The target is a helix-turn-helix DNA binding domain protein, or possibly one domain of it, and the binder is an antibody Fv with a heavy and a light chain.

Target sequence: MSEPRPIYEIAGDVKDNWSNVSPYAEPYLKAMLTLNSITNYYGQDSAKSIISYFLANAQGWRGPHARRIKAELKELIKNG

Starting design: VH: QVQLQQSRAELARPGASVKMSCKASGYTSPLPIDQWVKQRPGQALEWIGYISAEFGYSKNNQKFKDKATLTADKSSSTAYMQLSSLTSDDSAVYYCARVQMMGEYWGQGTTLTVSS VL: DIVLTQSPAILSVTPGDSVSLSCRASQSIYNDLHWYQQRSHESPRLLITYATKLASGIPSRFSGNGSGTDFTLNINSVETEDFGMYFCQQVFSSPLTFGGGTKLEIK

Backbone model:
């Protein structure tokens, strides 16, 4: 079984496939670029909380890449 | 429930500076983004920018780059906006709003009057 | 900057009427549009997020539709508490501009 890819790789994938990242999502995406696994913290905030806020602020991001990456992030926080 | 309490109305002279506050009464983690909005009498809302106390940075509308400075104190859940080099065009109501996962909460507004 | 044009500027109606308010963007913003209500002497209140999603606590007589550049806020059977200003805001790109507003007033 392969392990989940690092959060910062997923965040890079978001940047590559979301041509105009929402200003509301941008702070959480930047924090995700510093995170490795779901057990990580950014300061005192869990990776799970940061990803949850990113997803809440990414509702305007649509399309096949958005669906794929959001599904991956949702699975990651479900198991965290 | 989160409530945003903004500081009292301000009366200032041209050329002065004022610093407004916006304090949240609820706790969340991570702290949500706090945004600032200007509304002159009878006019539309104008976006000034936001501050992320949680992540230690802000983003300003270029129009307000040299006018408004956004800061925050994470431990007190308080956002601040300082307006500098005041002119009569700065007379307005200023709102803060907290962007939450499930919605937005708005402060009551702070009225700034700049007169000679 | 993305310009949002709201129409009509003023809409005079009788309670019980159903109305539609328009917001048009100067470029595609996909569905990145929020609607706000502002009653006299009050702060803005969020009504609709992402063009169609009803905000928590907002009555179901409010609804939104549209995508791209053309957006509509609908109010079925206007109630007396609904009179006031209505603004759209794009959340697609900085700066997060607002429309000029539509005043909903009693006829």
């Amino acid at each position: 079984m392969s392990e989940p890819r690092p959060i910062y790789e997923i965040a890079g994938d978001v940047k590559d496939n979301w041509s105009n990242v929402s200003p509301y999502a941008e702070p959480y995406l930047k924090a995700m670029l510093t995170l490795n696994s779901i057990t990580n913290y950014y300061g005192q905030d869990s990776a799970k909380s940061i990803i949850s806020y990113f997803l809440a602020n990414a509702q305007g991001w649509r399309g096949p890449h958005a669906r794929r990456i959001k599904a991956e992030l949702k699975e990651l926080i479900k198991n965290g | 429930q989160v409530q945003l309490q903004q500081s009292r109305a301000e009366l200032a002279r041209p050329g002065a500076s004022v610093k407004m506050s916006c304090k949240a009464s609820g706790y969340t983690s991570p702290l949500p983004i706090d945004q600032w909005v200007k509304q002159r009498p009878g006019q539309a809302l104008e976006w000034i920018g936001y501050i992320s106390a949680e992540f230690g940075y802000s983003k300003n509308n270029q129009k307000f780059k040299d006018k408004a400075t956004l800061t925050a104190d994470k431990s007190s859940s308080t956002a601040y906006m300082q307006l500098s080099s005041l002119t009569s065009d700065d007379s307005a109501v200023y709102y803060c709003a907290r962007v939450q996962m499930m919605g937005e909460y708005w402060g009551q507004g702070t009225t700034l009057t700049v007169s000679s | 900057d993305i310009v949002l044009t709201q129409s009509p500027a003023i809409l005079s109606v009788t309670p019980g009427d159903s109305v539609s308010l328009s917001c048009r963007a100067s470029q595609s913003i996909y569905n990145d549009l929020h609607w706000y209500q502002q009653r006299s002497h009050e702060s803005p209140r969020l009504l609709i997020t992402y063009a169609t999603k009803l905000a928590s606590g907002i009555p179901s007589r409010f609804s939104g539709n549209g995508s791209g550049t053309d957006f509509t806020l609908n109010i079925n059977s206007v109630e007396t508490e609904d009179f006031g200003m209505y603004f759209c805001q794009q959340v697609f790109s900085s700066p997060l501009t607002f429309g000029g507003g539509t005043k909903l007033e009693i006829k």

The site combines helical residues, including Glu26, Pro27, Tyr28, Lys30 and Tyr53, with loop residues such as Pro23, Tyr24, Tyr42, Asp45, Gln59, Gly60 and Arg62. It offers rings and other nonpolar surfaces interspersed with charges. Numbering is sequential along each chain. Antibody residues are marked heavy or light, and unmarked residues belong to the target.

All structures and binding effects here are predicted by a model, and none is an experimental finding. Each variant is compared with the parent, the best design up to that point.

What happens with heavy P30G + heavy Y50R + light V91Q? The variant comes out behind in the prediction. In the parent, heavy Pro30 in CDR-H1 rests against Asp45, Ser49 and Tyr53, heavy Tyr50 in CDR-H2 lies against Pro23 and Pro27, and light Val91 in CDR-L3 meets Tyr24. The variant cannot be placed reliably on the target, so its contacts are unknown. Trading these largely nonpolar surfaces for flexibility, charge and polarity may weaken the fit, but no single swap can be blamed.

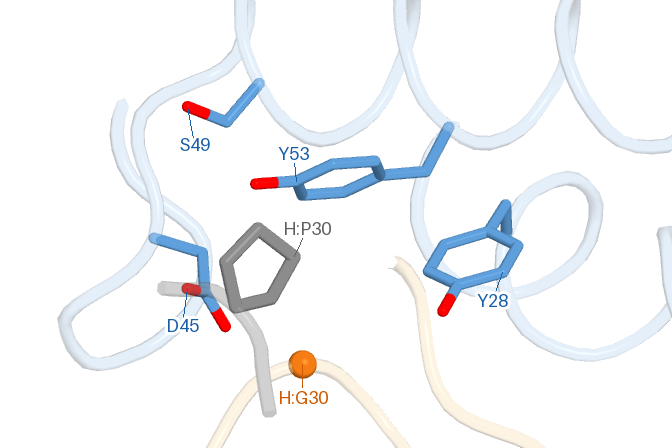
Heavy P30G is shown near Tyr28, Asp45, Ser49 and Tyr53, with the old side chain gray, the new one orange and target residues blue, as in all close-ups. Throughout, dashed lines are the polar contacts of just the one model drawn; the text counts only contacts that most of the models share.

How does light S94A, in CDR-L3, fare? The predicted effect is positive. Light Ser94 only grazes Pro23, and the alanine makes no lasting contact with the target, while heavy Pro30 gains a contact with Tyr28. Removing the hydroxyl may let the loop or the whole Fv settle differently, though the local contacts do not explain the gain. This variant becomes the parent.

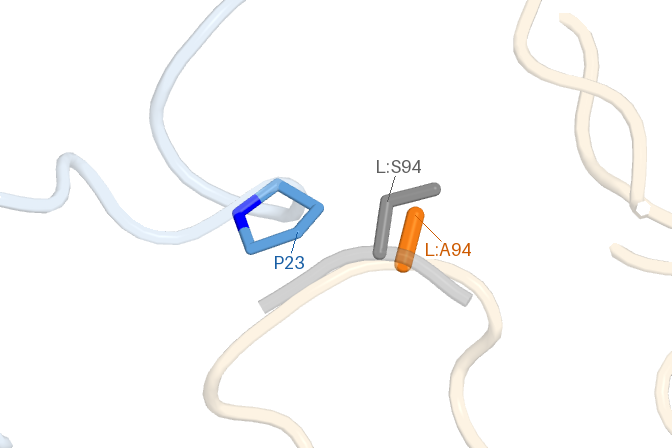
Light S94A is shown with Pro23 of the target.

What does heavy S29D + heavy F55R + light Y50L do? It ranks far lower, and the model finds no trustworthy placement for it. In the parent, heavy Ser29 in CDR-H1 hydrogen-bonds to Asp45, heavy Phe55 in CDR-H2 covers Pro27, Ala31 and Tyr42, and light Tyr50 in CDR-L2 lies along Gln59 and Gly60. An aspartate could repel Asp45, an arginine would bring charge to a mostly nonpolar patch, and a leucine lacks tyrosine's flat ring and hydroxyl. Any of these could contribute.

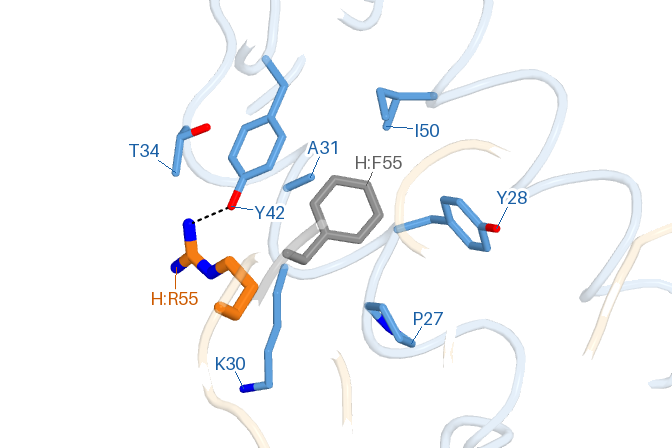
Heavy F55R is shown among Pro27, Tyr28, Lys30, Ala31, Thr34, Tyr42 and Ile50.

Does light N31T, in CDR-L1, change the ranking? It scores about level with the parent. Asparagine and threonine both lean against Arg62, which suggests that either small polar side chain can serve here. The parent keeps light Asn31.

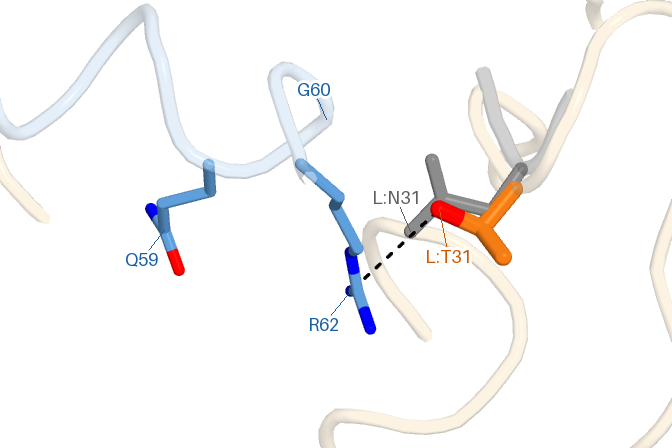
Light N31T is shown beside Gln59, Gly60 and Arg62.

Where does heavy S52L, in CDR-H2, land? It comes out far ahead in the prediction. Heavy Ser52 scarcely reaches Pro27, whereas leucine sits against Glu26, Pro27 and Lys30. A larger nonpolar side chain probably fills space over the proline ring and the carbon stems of its charged neighbors.

The interface also shifts elsewhere. Heavy Leu31 gains contact with Tyr28 as heavy Pro30 loses it, the backbone of light Val91 forms a hydrogen bond to Ser22, and heavy Tyr57 leaves Glu26. The new parent carries light S94A + heavy S52L.

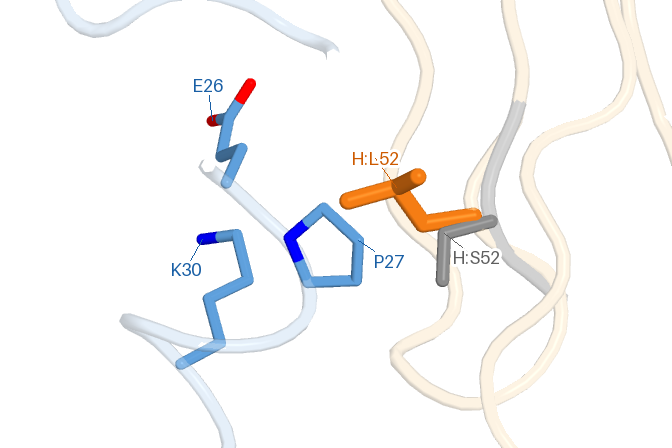
Heavy S52L is shown with Glu26, Pro27 and Lys30, the old binder overlaid on the new pose.

What follows from heavy E54F, in the same loop? The swap is computed to be strongly unfavorable. In the parent, heavy Glu54 both touches Tyr42 and hydrogen-bonds to it. Phenylalanine cannot form that bond, and its ring finds no stable partner on the target. The position seems to need a polar group more than added hydrophobic bulk, and the glutamate stays.

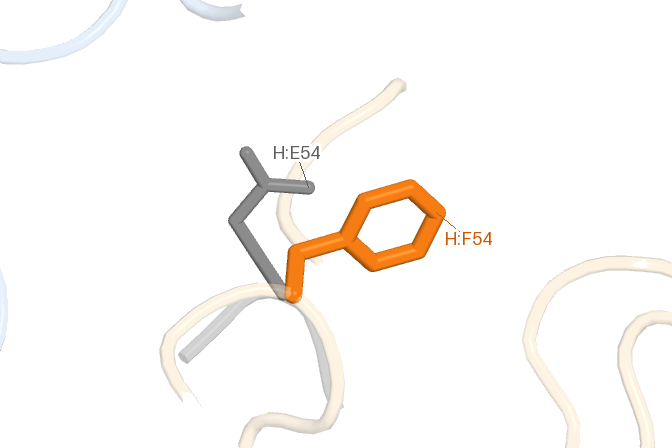
Heavy E54F is shown with the old binder overlaid on the new pose and no target residue near enough to draw.

How does heavy E104D, in CDR-H3, compare? It scores below the parent. Heavy Glu104 hydrogen-bonds to Tyr24, but aspartate, with the same charge and one carbon less, has no consistent target contact. The bond from light Val91 to Ser22 also disappears. Heavy Gln100 gains a hydrogen bond to Tyr28 and heavy Met101 a contact with Ala56, evidently without making up the difference. Reach appears to matter here, since keeping the charge is not enough.

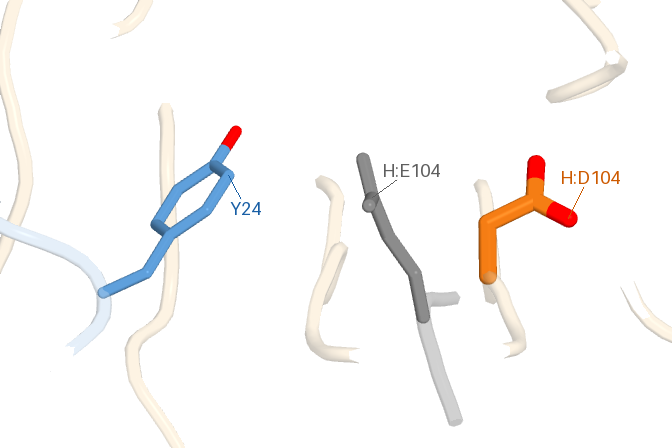
Heavy E104D is shown with Tyr24.

What is the effect of light Y30Q, in CDR-L1? The predicted effect is negative. Light Tyr30 lies against Gly60 and Arg62, while glutamine only brushes Gly60, Trp61 and Arg62. A flat aromatic ring can rest on the exposed backbone at a glycine and alongside an arginine, and a slender, flexible amide probably covers that surface less well.

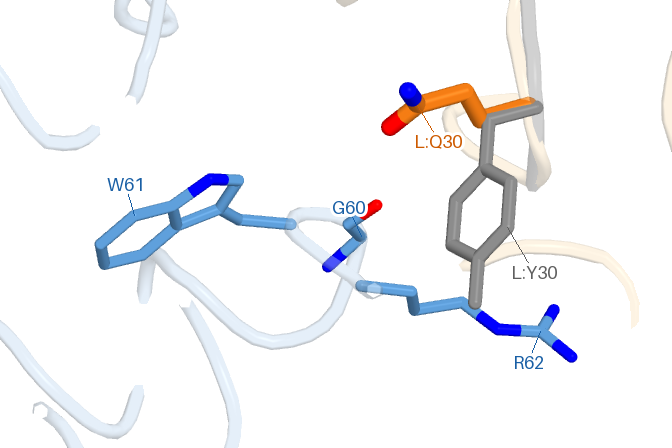
Light Y30Q is shown near Gly60, Trp61 and Arg62, the old binder overlaid on the new pose.

How does heavy Y50I + heavy E104K + light Y30Q turn out? This variant ranks lower. Heavy Tyr50 touches Pro23 and hydrogen-bonds to Glu26 in the parent, whereas isoleucine meets Pro23 and Tyr24 but cannot make the bond. Heavy Lys104 gives up the glutamate's link to Tyr24, and light Gln30 just skims Gly60. The light swap is already unfavorable alone, so the separate costs of the heavy swaps remain uncertain.

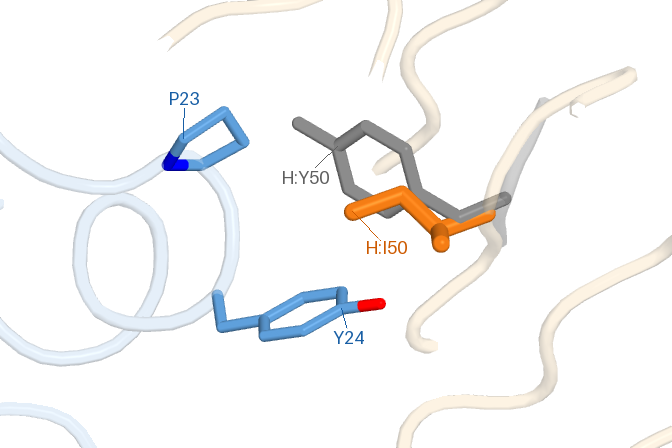
Heavy Y50I is shown with Pro23 and Tyr24, the old binder overlaid on the new pose.

What about light H34L, at the end of CDR-L1? It falls far behind in the prediction. Both histidine and leucine sit against Tyr24, so the contacts do not account for the drop. Histidine's flat, polar ring may fit this spot, or support the neighboring loops, in a way that a branched aliphatic group cannot.

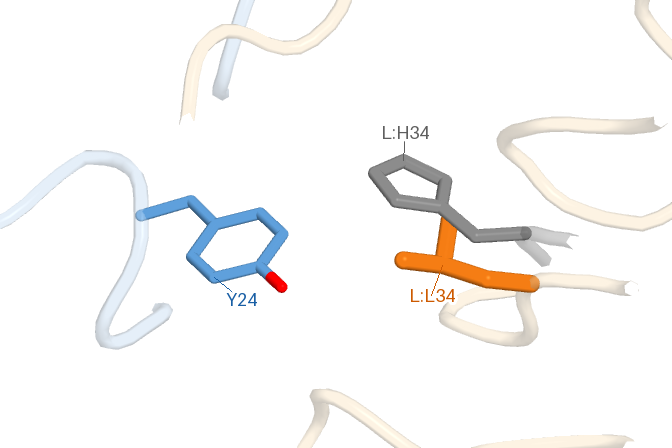
Light H34L is shown beside Tyr24.

What comes of light F92L, in CDR-L3? The predicted effect is essentially neutral. Leucine touches Gly60 just as phenylalanine does, so an aromatic ring seems unnecessary at this position. The parent is retained.

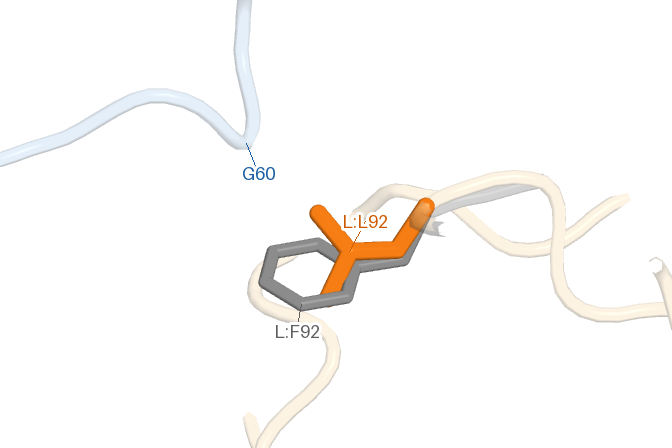
Light F92L is shown with Gly60.

How does the model judge heavy L52W + heavy E54W + heavy V99W? The combination is computed to be unfavorable. Heavy Trp52 meets Glu26, Pro27 and Lys30 as the leucine does. In CDR-H3, heavy Trp99 keeps the valine's contact with Tyr24 and adds a hydrogen bond to Asn57. Heavy Trp54, however, loses the glutamate's hold on Tyr42.

Elsewhere, heavy Pro30 gains a backbone hydrogen bond to Tyr28 and a contact with Asp45, heavy Met102 reaches Ala56, and light Val91 loses its bond to Ser22. New contacts evidently do not guarantee a higher rank. Given the result for heavy E54F, losing the glutamate is a plausible cause, though it is not isolated here.

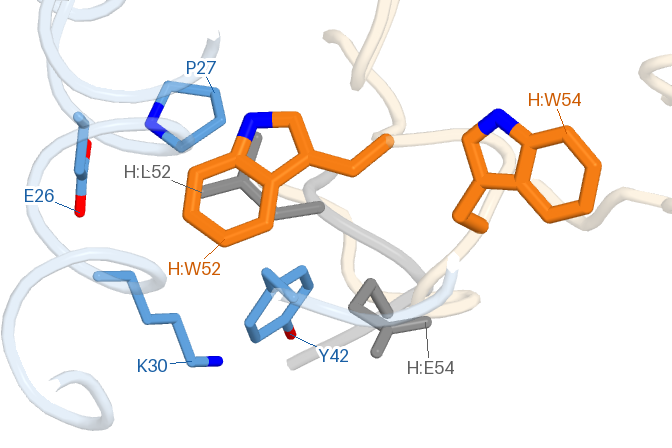
Heavy L52W + heavy E54W is shown with Glu26, Pro27, Lys30 and Tyr42.

What results from heavy L52M + heavy M101G + light F92S? The variant scores above the parent. Heavy Met52 preserves the leucine's contacts with Glu26, Pro27 and Lys30. In CDR-H3, heavy Met101 lies against Tyr28, Asp45 and Tyr53, while the glycine replacing it hydrogen-bonds to Tyr28 through its backbone. Light Ser92 gives up the phenylalanine's contact with Gly60 and only lightly touches Asn20 and Ser22.

Heavy Met102 now settles on Tyr53 and Ala56, and heavy Ile33 reaches Pro23. Glycine may let CDR-H3 rearrange so that the neighboring methionine takes over at Tyr53, but the credit belongs to the set. All three swaps pass into the new parent.

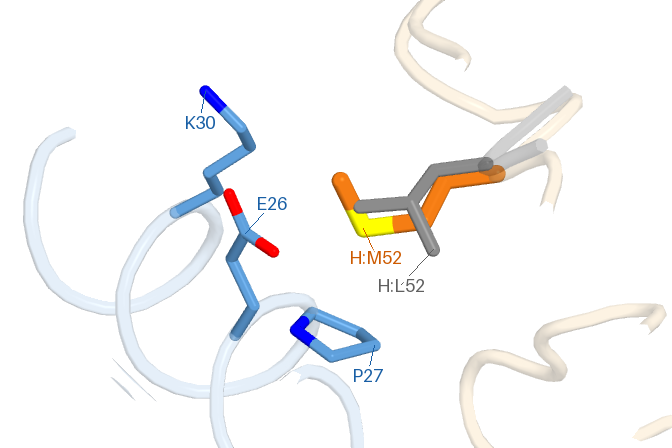
Heavy L52M is shown with Glu26, Pro27 and Lys30.

How does light Y30L fare on this background? Its predicted effect is strongly negative. Light Tyr30 now spans Gln59, Gly60 and Arg62, and leucine keeps only Gly60 and Arg62. Light Asn31 loses a hydrogen bond to Gln59, heavy Ile33 leaves Pro23, and heavy Met102 leaves Tyr53. New hydrogen bonds from the heavy Gly101 backbone to Asn57 and from light Lys53 to Gln59 do not compensate. With glutamine also ranking lower here, tyrosine's broad ring seems to matter more than polarity or hydrophobicity alone.

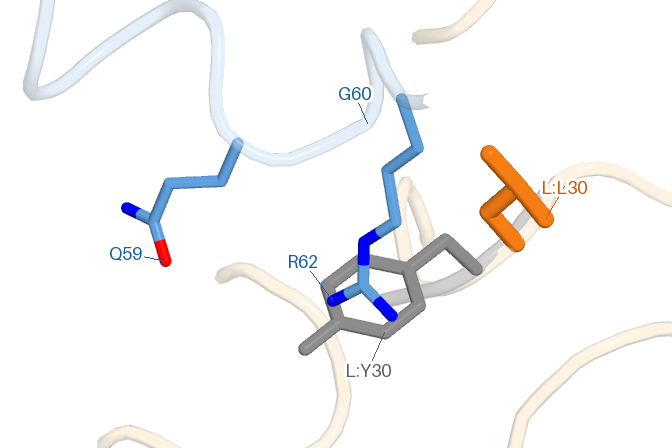
Light Y30L is shown beside Gln59, Gly60 and Arg62.

What does heavy F55G, in CDR-H2, do? It scores far below the parent. Heavy Phe55 covers Pro27, Lys30, Ala31 and Tyr42, and glycine maintains none of these contacts. The loss spreads, as heavy Ile33 parts from Pro23, heavy Met52 from Glu26, and light Tyr30 from Gln59. The ring probably acts as an anchor that helps seat both chains, although glycine's flexibility could also unsettle the loop.

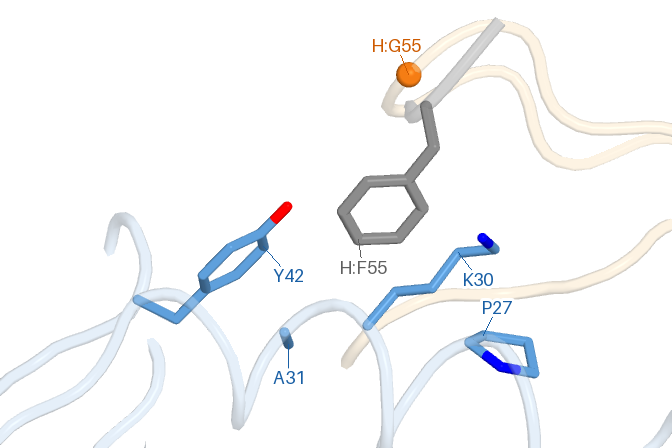
Heavy F55G is shown with Pro27, Lys30, Ala31 and Tyr42.

The best design overall carries heavy S52M + heavy M101G + light F92S + light S94A relative to the start. It ranks far higher than the starting design, and its interface is predicted with confidence.

Final design: VH: QVQLQQSRAELARPGASVKMSCKASGYTSPLPIDQWVKQRPGQALEWIGYIMAEFGYSKNNQKFKDKATLTADKSSSTAYMQLSSLTSDDSAVYYCARVQGMGEYWGQGTTLTVSS VL: DIVLTQSPAILSVTPGDSVSLSCRASQSIYNDLHWYQQRSHESPRLLITYATKLASGIPSRFSGNGSGTDFTLNINSVETEDFGMYFCQQVSSAPLTFGGGTKLEIK

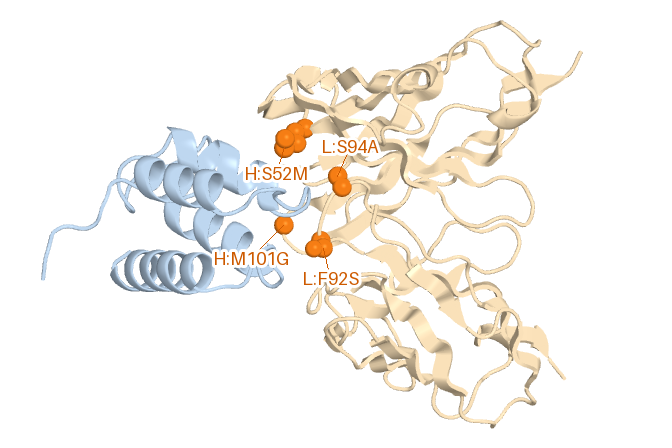
The whole final complex is shown with the target pale blue, the binder pale orange and the side chains that differ from the start as orange spheres.

For this target, the predictions favor nonpolar cover over the helix around Pro27. That means leucine or methionine at heavy 52, and phenylalanine at heavy 55 reaching across to Ala31 and Tyr42. They favor glutamates at heavy 54 and heavy 104, positioned to hydrogen-bond to Tyr42 and Tyr24. On the light chain, they favor His34 beside Tyr24 and Tyr30 along the loop from Gln59 to Arg62.

Light 31 and light 92 appear more tolerant, and alanine is preferred to serine at light 94. Heavy Gly101, with heavy Met102 against Tyr53 and Ala56, is supported only as part of a combination. The predictions argue against bulky aromatics at heavy 54, shortening heavy Glu104, stripping away the ring of heavy Phe55, and replacing light Tyr30 or light His34 with the nonaromatic side chains tried here.